Q: Which surface of the target, a DUF3219 family protein from Heyndrickxia ginsengihumi, does this nanobody cover?

Target sequence: MERWIKMVSAIKINDRTINITQFQEEYNKQSKYTIRFSFHVKGGLEYHDITALLYNDSFHIVIPDRKRDFTAVIQEYYTSIGDFADEDTTATFTLTLLEI

Starting nanobody: QVQLVESGGGLVQAGGSLRLSCAASGNIKAPLTVGWYRQTPGSQRELVATIALLKNVGAGNTNYVDSVKGRFTISGDNAKNTVYLQMSSLKPEDTAVYYCNLFVLYRDTGGTGEYWGQGTQVTVSS

In silico complex, binder last:
Amino acid sequence: MERWIKMVSAIKINDRTINITQFQEEYNKQSKYTIRFSFHVKGGLEYHDITALLYNDSFHIVIPDRKRDFTAVIQEYYTSIGDFADEDTTATFTLTLLEI
Amino acid sequence: QVQLVESGGGLVQAGGSLRLSCAASGNIKAPLTVGWYRQTPGSQRELVATIALLKNVGAGNTNYVDSVKGRFTISGDNAKNTVYLQMSSLKPEDTAVYYCNLFVLYRDTGGTGEYWGQGTQVTVSS
């Protein structure tokens, strides 16, 4: 099998489209779908909107390039250091989501 | 709507420890992101540490500037809307006014806001 896998450059989290990088996908030991990806968030209002979006028990995920539509929870959450109050600053968010 | 109160500052000898607290009260459903900053006279306020608090994800995501890594620990208690900065192995160059900055989710309409504390002095003598 060759490495002709279509890159995933965007996903939807609760109807918000997020442009992403470093997309990885796998099935865990219980055959549950798991994805890991990164995206950039500007400080200020965007940082507020994204952190409020992520403050939920579960999330509706759509991956158009995989024709996937599922509910997930956050397993891991990491951000780069940055001055999140400064609109000229950009942080990198990395999420690991697990299908439920 | 929301008030922040920092505490825990003071005078300490080099090598000592202090624990700063940043307590939020008022119209707050949840703290989303907390940052500790510090400032010396004549300089701009600089970031020290951050923690992002998620609803169901452990202790949150922490980050530190290189000059405090291994010496400072940021942590949160969502039930008390309080964030802490444990400072150890303190050096004279850590002397500054420390401020907390809090992004909150409001209890009412799900709006958000940003709040700064009044500052607490930390003085490290050699």

A: It covers a helix bearing Tyr47, His48 and Ala52, the loop from Tyr55 to Asp57, a strand with Tyr77 and Thr79, and a loop running through Ile81, Asp83 and Phe84. Numbering is sequential along each chain, not by an antibody scheme. All structures and binding effects here are computed, not measured.

Q: Each step tries a swap on the incumbent, the best nanobody so far. How does leucine 105 to tyrosine, in CDR3, fare?

A: It underperforms in silico. Leu105 rests against the target's Tyr55, whereas the variant cannot be placed reliably. A larger, more polar ring may fit poorly there.

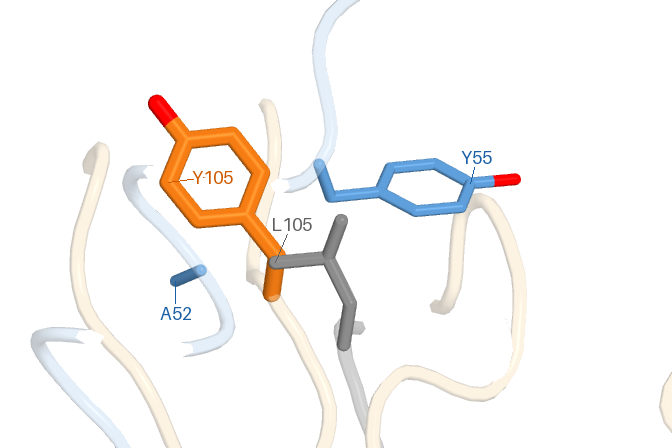
Leucine 105 to tyrosine near Ala52 and Tyr55, with the old side chain gray, the new one orange and target residues blue. Throughout, dashed lines are the polar contacts of just the one model drawn; the text goes by what most predictions agree on, which may be fewer bonds.

Q: And glycine 113 to arginine, in the same loop?

A: This swap is predicted to be deleterious. Gly113 only grazes the target's His48, and the variant's pose is uncertain. Arginine may crowd the helix or restrict a bend that glycine allows.

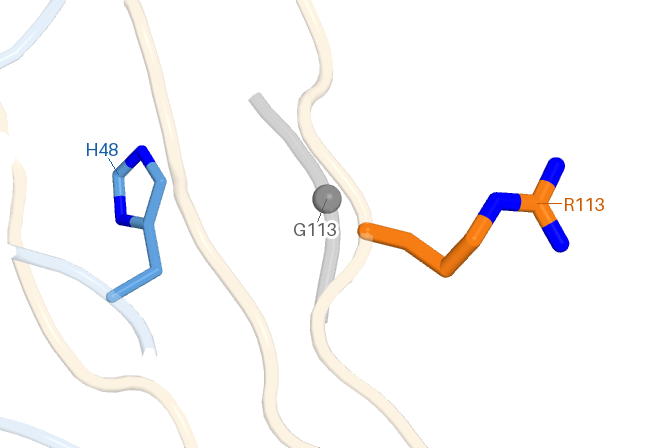
Glycine 113 to arginine beside the target's His48.

Q: What about asparagine 56 to glycine, in CDR2?

A: It is predicted to be neutral, so the incumbent stays. The binder's Asn56 hydrogen-bonds to the target's Asp57, while glycine makes no lasting contact. That bond seems dispensable, perhaps because the binder's Lys55 already pairs with Asp57.

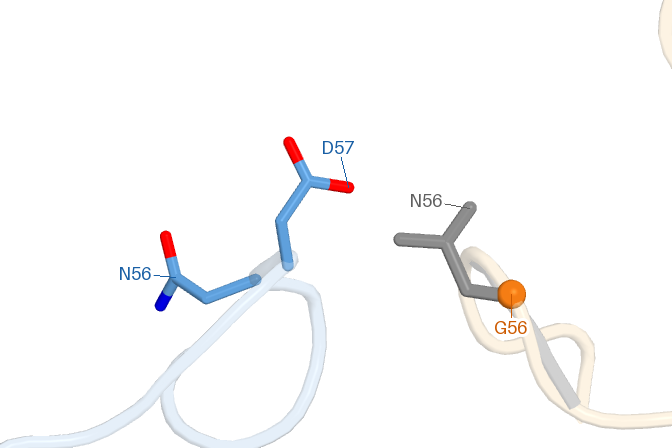
Asparagine 56 to glycine near the target's Asn56 and Asp57.

Q: What does phenylalanine 103 to tyrosine do in CDR3?

A: It underperforms in silico. Phe103 nestles among the target's Tyr47, His48, Phe84 and Ala85, and the variant has no dependable pose. The added hydroxyl may lack room or a partner, and burying an unpaired polar group is costly.

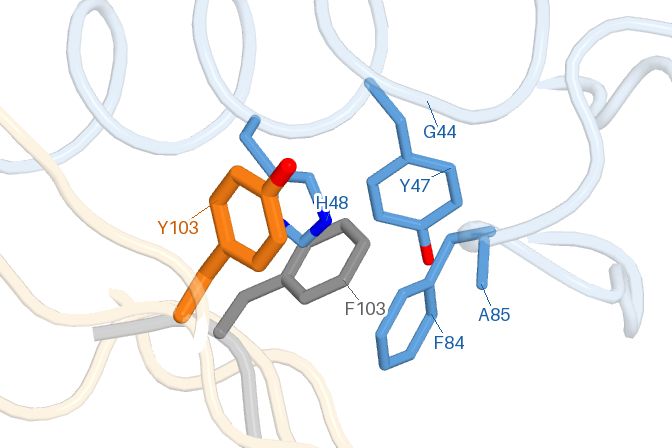
Phenylalanine 103 to tyrosine among the target's Tyr47, His48, Phe84 and Ala85.

Q: How about alanine 30 to tryptophan, in CDR1?

A: The swap is predicted to be deleterious. Ala30 lies against the target's Tyr55, but with tryptophan the binding arrangement is unresolved. A spot that suits a methyl group may be too tight for a double ring.

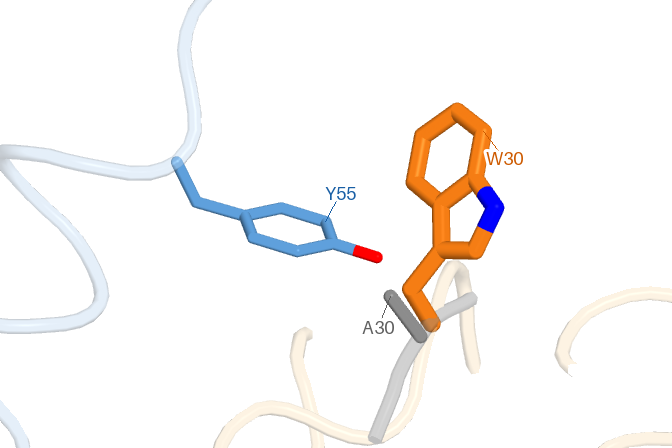
Alanine 30 to tryptophan beside the target's Tyr55.

Q: And leucine 32 to histidine, also in CDR1?

A: It underperforms in silico by a wide margin. Leu32 covers the target's Thr51, Ala52 and Tyr55, and the variant cannot be positioned with confidence. This largely nonpolar patch probably suits leucine better than a polar ring.

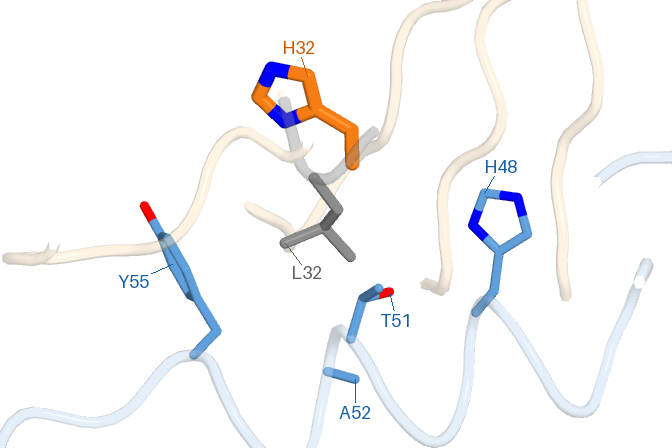
Leucine 32 to histidine near the target's Thr51, Ala52 and Tyr55.

Q: What comes of glutamate 114 to tyrosine, in CDR3?

A: It is predicted to be neutral and is not kept. Glu114 brushes the target's His48 and Ala85. Tyrosine sits more firmly against His48, but the binder's Leu47 loses touch with the target's Gly82, and the changes may offset each other.

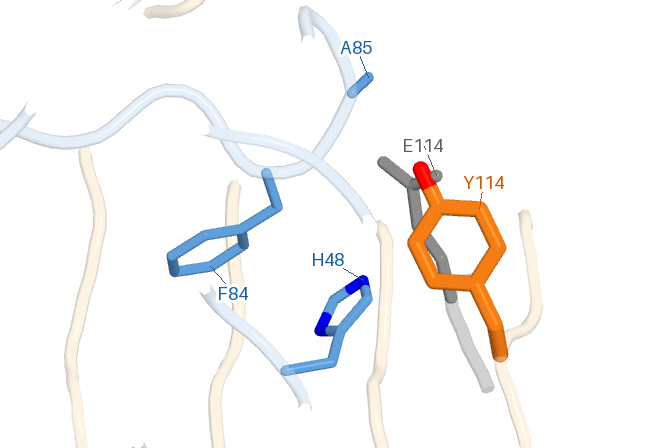
Glutamate 114 to tyrosine near the target's His48, Phe84 and Ala85.

Q: What about phenylalanine 103 to threonine?

A: This is predicted to be strongly deleterious. No trustworthy pose emerges, and threonine is probably too short to bridge the target's helix and Phe84 loop as the ring does.

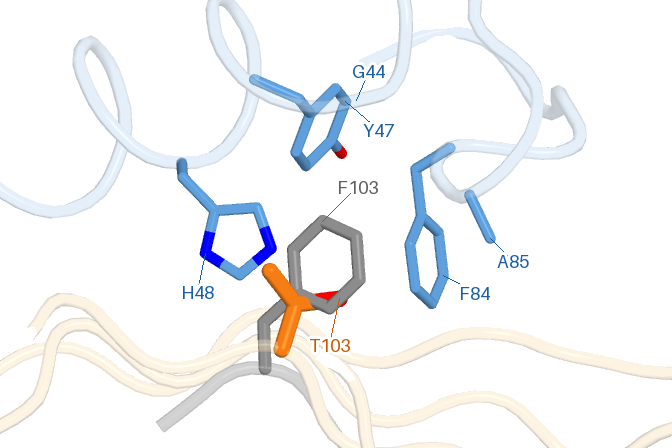
Phenylalanine 103 to threonine, laid onto the earlier pose, near the target's Tyr47, His48 and Phe84.

Q: And threonine 33 to glycine, in CDR1?

A: The swap is predicted to be neutral, leaving the incumbent in place. Thr33 contacts the target's Tyr47 and Phe84, while glycine merely skims Tyr47, and the binder's Trp116 picks up the target's Ala85. Either threonine contributes little or that new contact compensates.

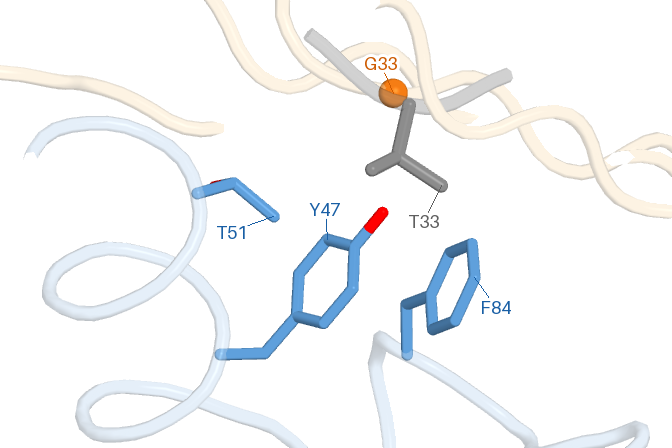
Threonine 33 to glycine near the target's Tyr47, Thr51 and Phe84.

Q: How does phenylalanine 103 to serine compare?

A: It underperforms badly in silico, with no reliable placement. Serine presumably leaves the space by the target's Tyr47 and Phe84 unfilled. With tyrosine and threonine, this suggests a site needing both bulk and a nonpolar side chain.

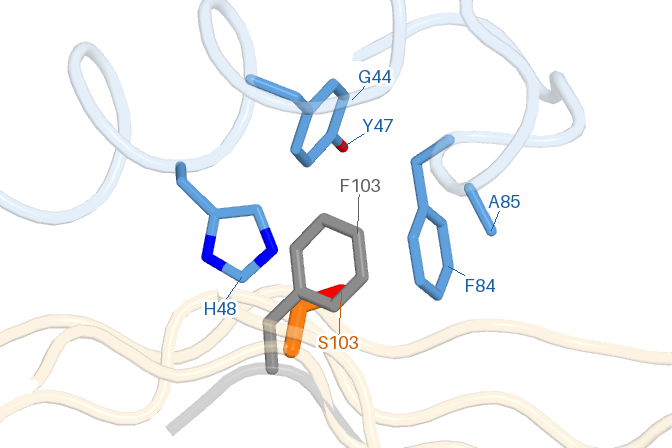
Phenylalanine 103 to serine, laid onto the earlier pose, near the target's Tyr47, His48 and Phe84.

Q: What does proline 31 to isoleucine do in CDR1?

A: It outperforms the incumbent in silico and replaces it. Neither residue holds a steady contact with the target, so the contacts do not explain the gain. Removing proline's backbone constraint might let the loop settle differently.

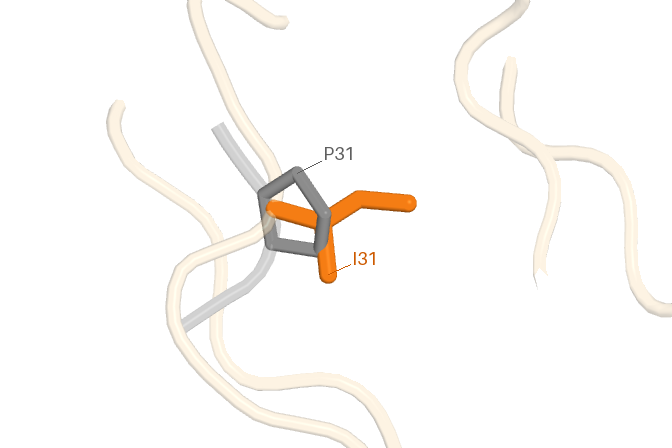
Proline 31 to isoleucine, with no target residue close enough to draw.

Q: With Ile31 in place, what about leucine 32 to tyrosine?

A: It is predicted to be deleterious. Leu32 now touches the target's Ala52 and Tyr55; tyrosine keeps both, reaches Thr51 and hydrogen-bonds to His48. The extra contacts bring no benefit, and as with histidine, a polar ring may suit this patch less well than leucine.

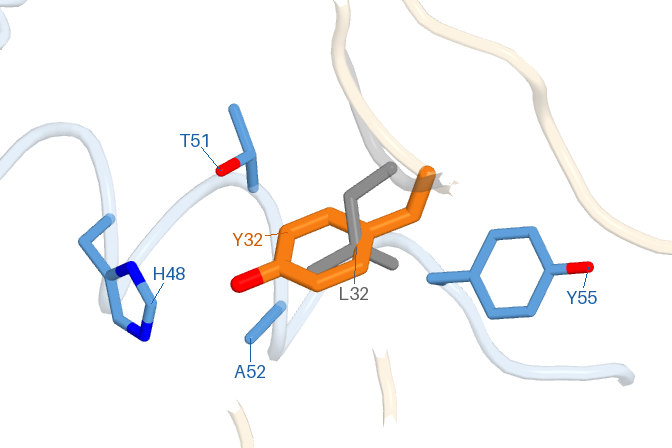
Leucine 32 to tyrosine near the target's His48, Thr51, Ala52 and Tyr55.

Q: And threonine 112 to leucine, in CDR3?

A: That underperforms in silico. Thr112 touches the target's His48 and hydrogen-bonds to it. Leucine lies against His48 and Ala52 but cannot form that bond, and the added packing apparently does not make up for it.

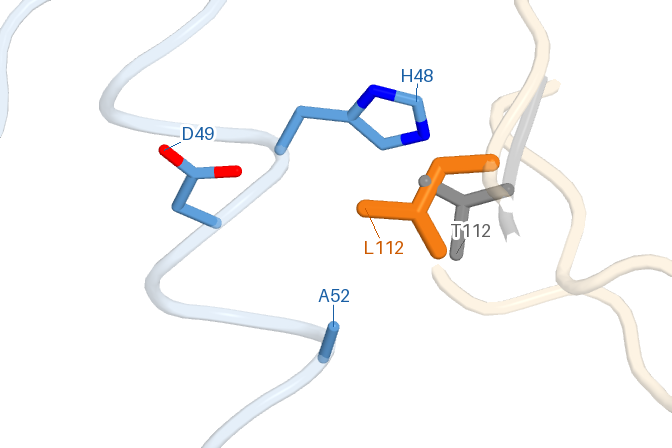
Threonine 112 to leucine near the target's His48, Asp49 and Ala52.

Q: How does threonine 33 to leucine fare?

A: It is predicted to be strongly beneficial and joins Ile31 in the incumbent. Before this step, Thr33 touches the target's Tyr47 and Thr51; leucine spans Tyr47 and Phe84. Elsewhere, the binder's Asn101 gains the target's Phe84 and Glu114 gains His48, while Phe103 leaves Tyr47 and Thr112 lets go of His48, hydrogen bond included. A longer hydrophobic side chain plausibly fills space by the two aromatic rings that threonine and glycine both leave open.

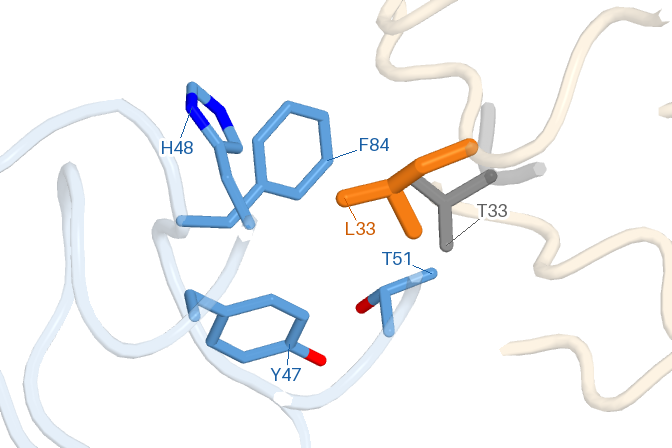
Threonine 33 to leucine among the target's Tyr47, His48, Thr51 and Phe84.

Q: What about glycine 58 to proline, in CDR2?

A: It is predicted to be neutral and is not carried forward. Neither residue consistently touches the target, and the loop appears to tolerate stiffening here.

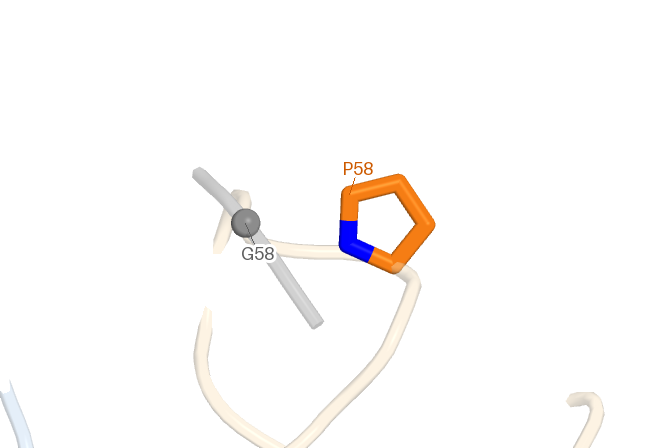
Glycine 58 to proline, with the old binder laid onto the new pose and no target residue close enough to draw.

Q: And valine 34 to lysine, in CDR1?

A: In silico, it underperforms markedly. Val34 just grazes the target's Phe84; lysine has no stable target contact, and the binder's Asn101 loses Phe84 too. This position usually points into a nanobody's core, where a charge could unsettle the fold.

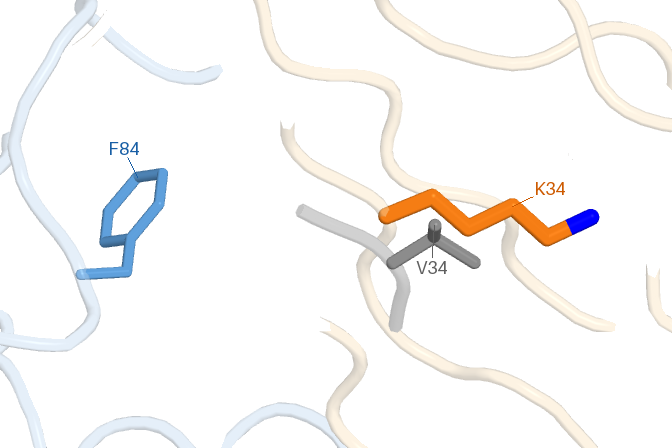
Valine 34 to lysine near the target's Phe84.

Q: What comes of glycine 35 to serine, next door?

A: It is predicted to be highly deleterious. Both residues only brush the target's Phe84, but other contacts shift. The binder's Asn101, Glu114 and Trp116 lose the target's Phe84, His48 and Ala85 respectively, while its Leu32, Leu47 and Lys55 add contacts with Thr51, Gly82 and Asp57. Even a small side chain may keep Phe84 from seating closely.

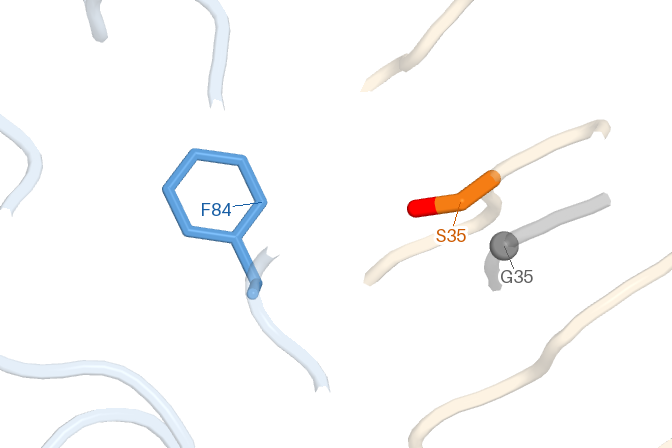
Glycine 35 to serine beside the target's Phe84.

Q: Which design is best overall?

A: The one combining proline 31 to isoleucine and threonine 33 to leucine. It far outperforms the start in silico, though its predicted interface is only moderately confident.

Final nanobody: QVQLVESGGGLVQAGGSLRLSCAASGNIKAILLVGWYRQTPGSQRELVATIALLKNVGAGNTNYVDSVKGRFTISGDNAKNTVYLQMSSLKPEDTAVYYCNLFVLYRDTGGTGEYWGQGTQVTVSS

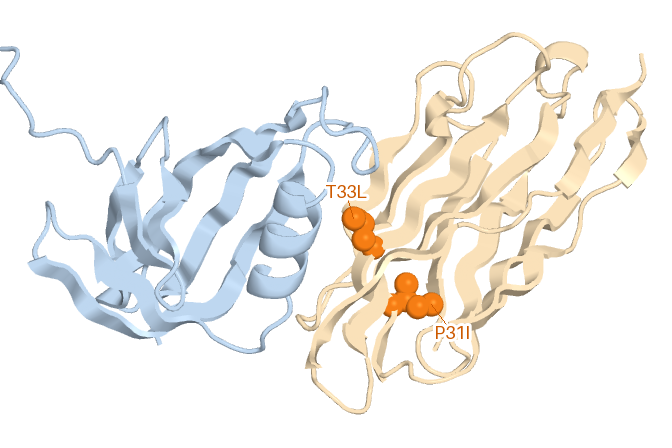
The final complex, target pale blue and binder pale orange, with the changed side chains as orange spheres.

Q: What does this target want from a binder?

A: The predictions favor well-fitted nonpolar side chains against its helix and aromatic residues: Leu33 on the target's Tyr47 and Phe84, Phe103 by its His48, Leu32 on its Ala52 and Tyr55, and Ala30 and Leu105 also on Tyr55. Behind these, they favor Ile31, Val34 and Gly35 in the binder.

Polar contacts complete the modelled interface, although no step tests them: the binder's Tyr37 with the target's Asp83, Lys55 with its Asp57, and Asn61 and Asn63 with its Thr79.

The predictions disfavor polar rings at binder positions 32, 103 and 105, small residues at 103, bulk at 30 and 113, leucine at 112, charge at 34 and even serine at 35. Fit appears to matter more than simply adding contacts.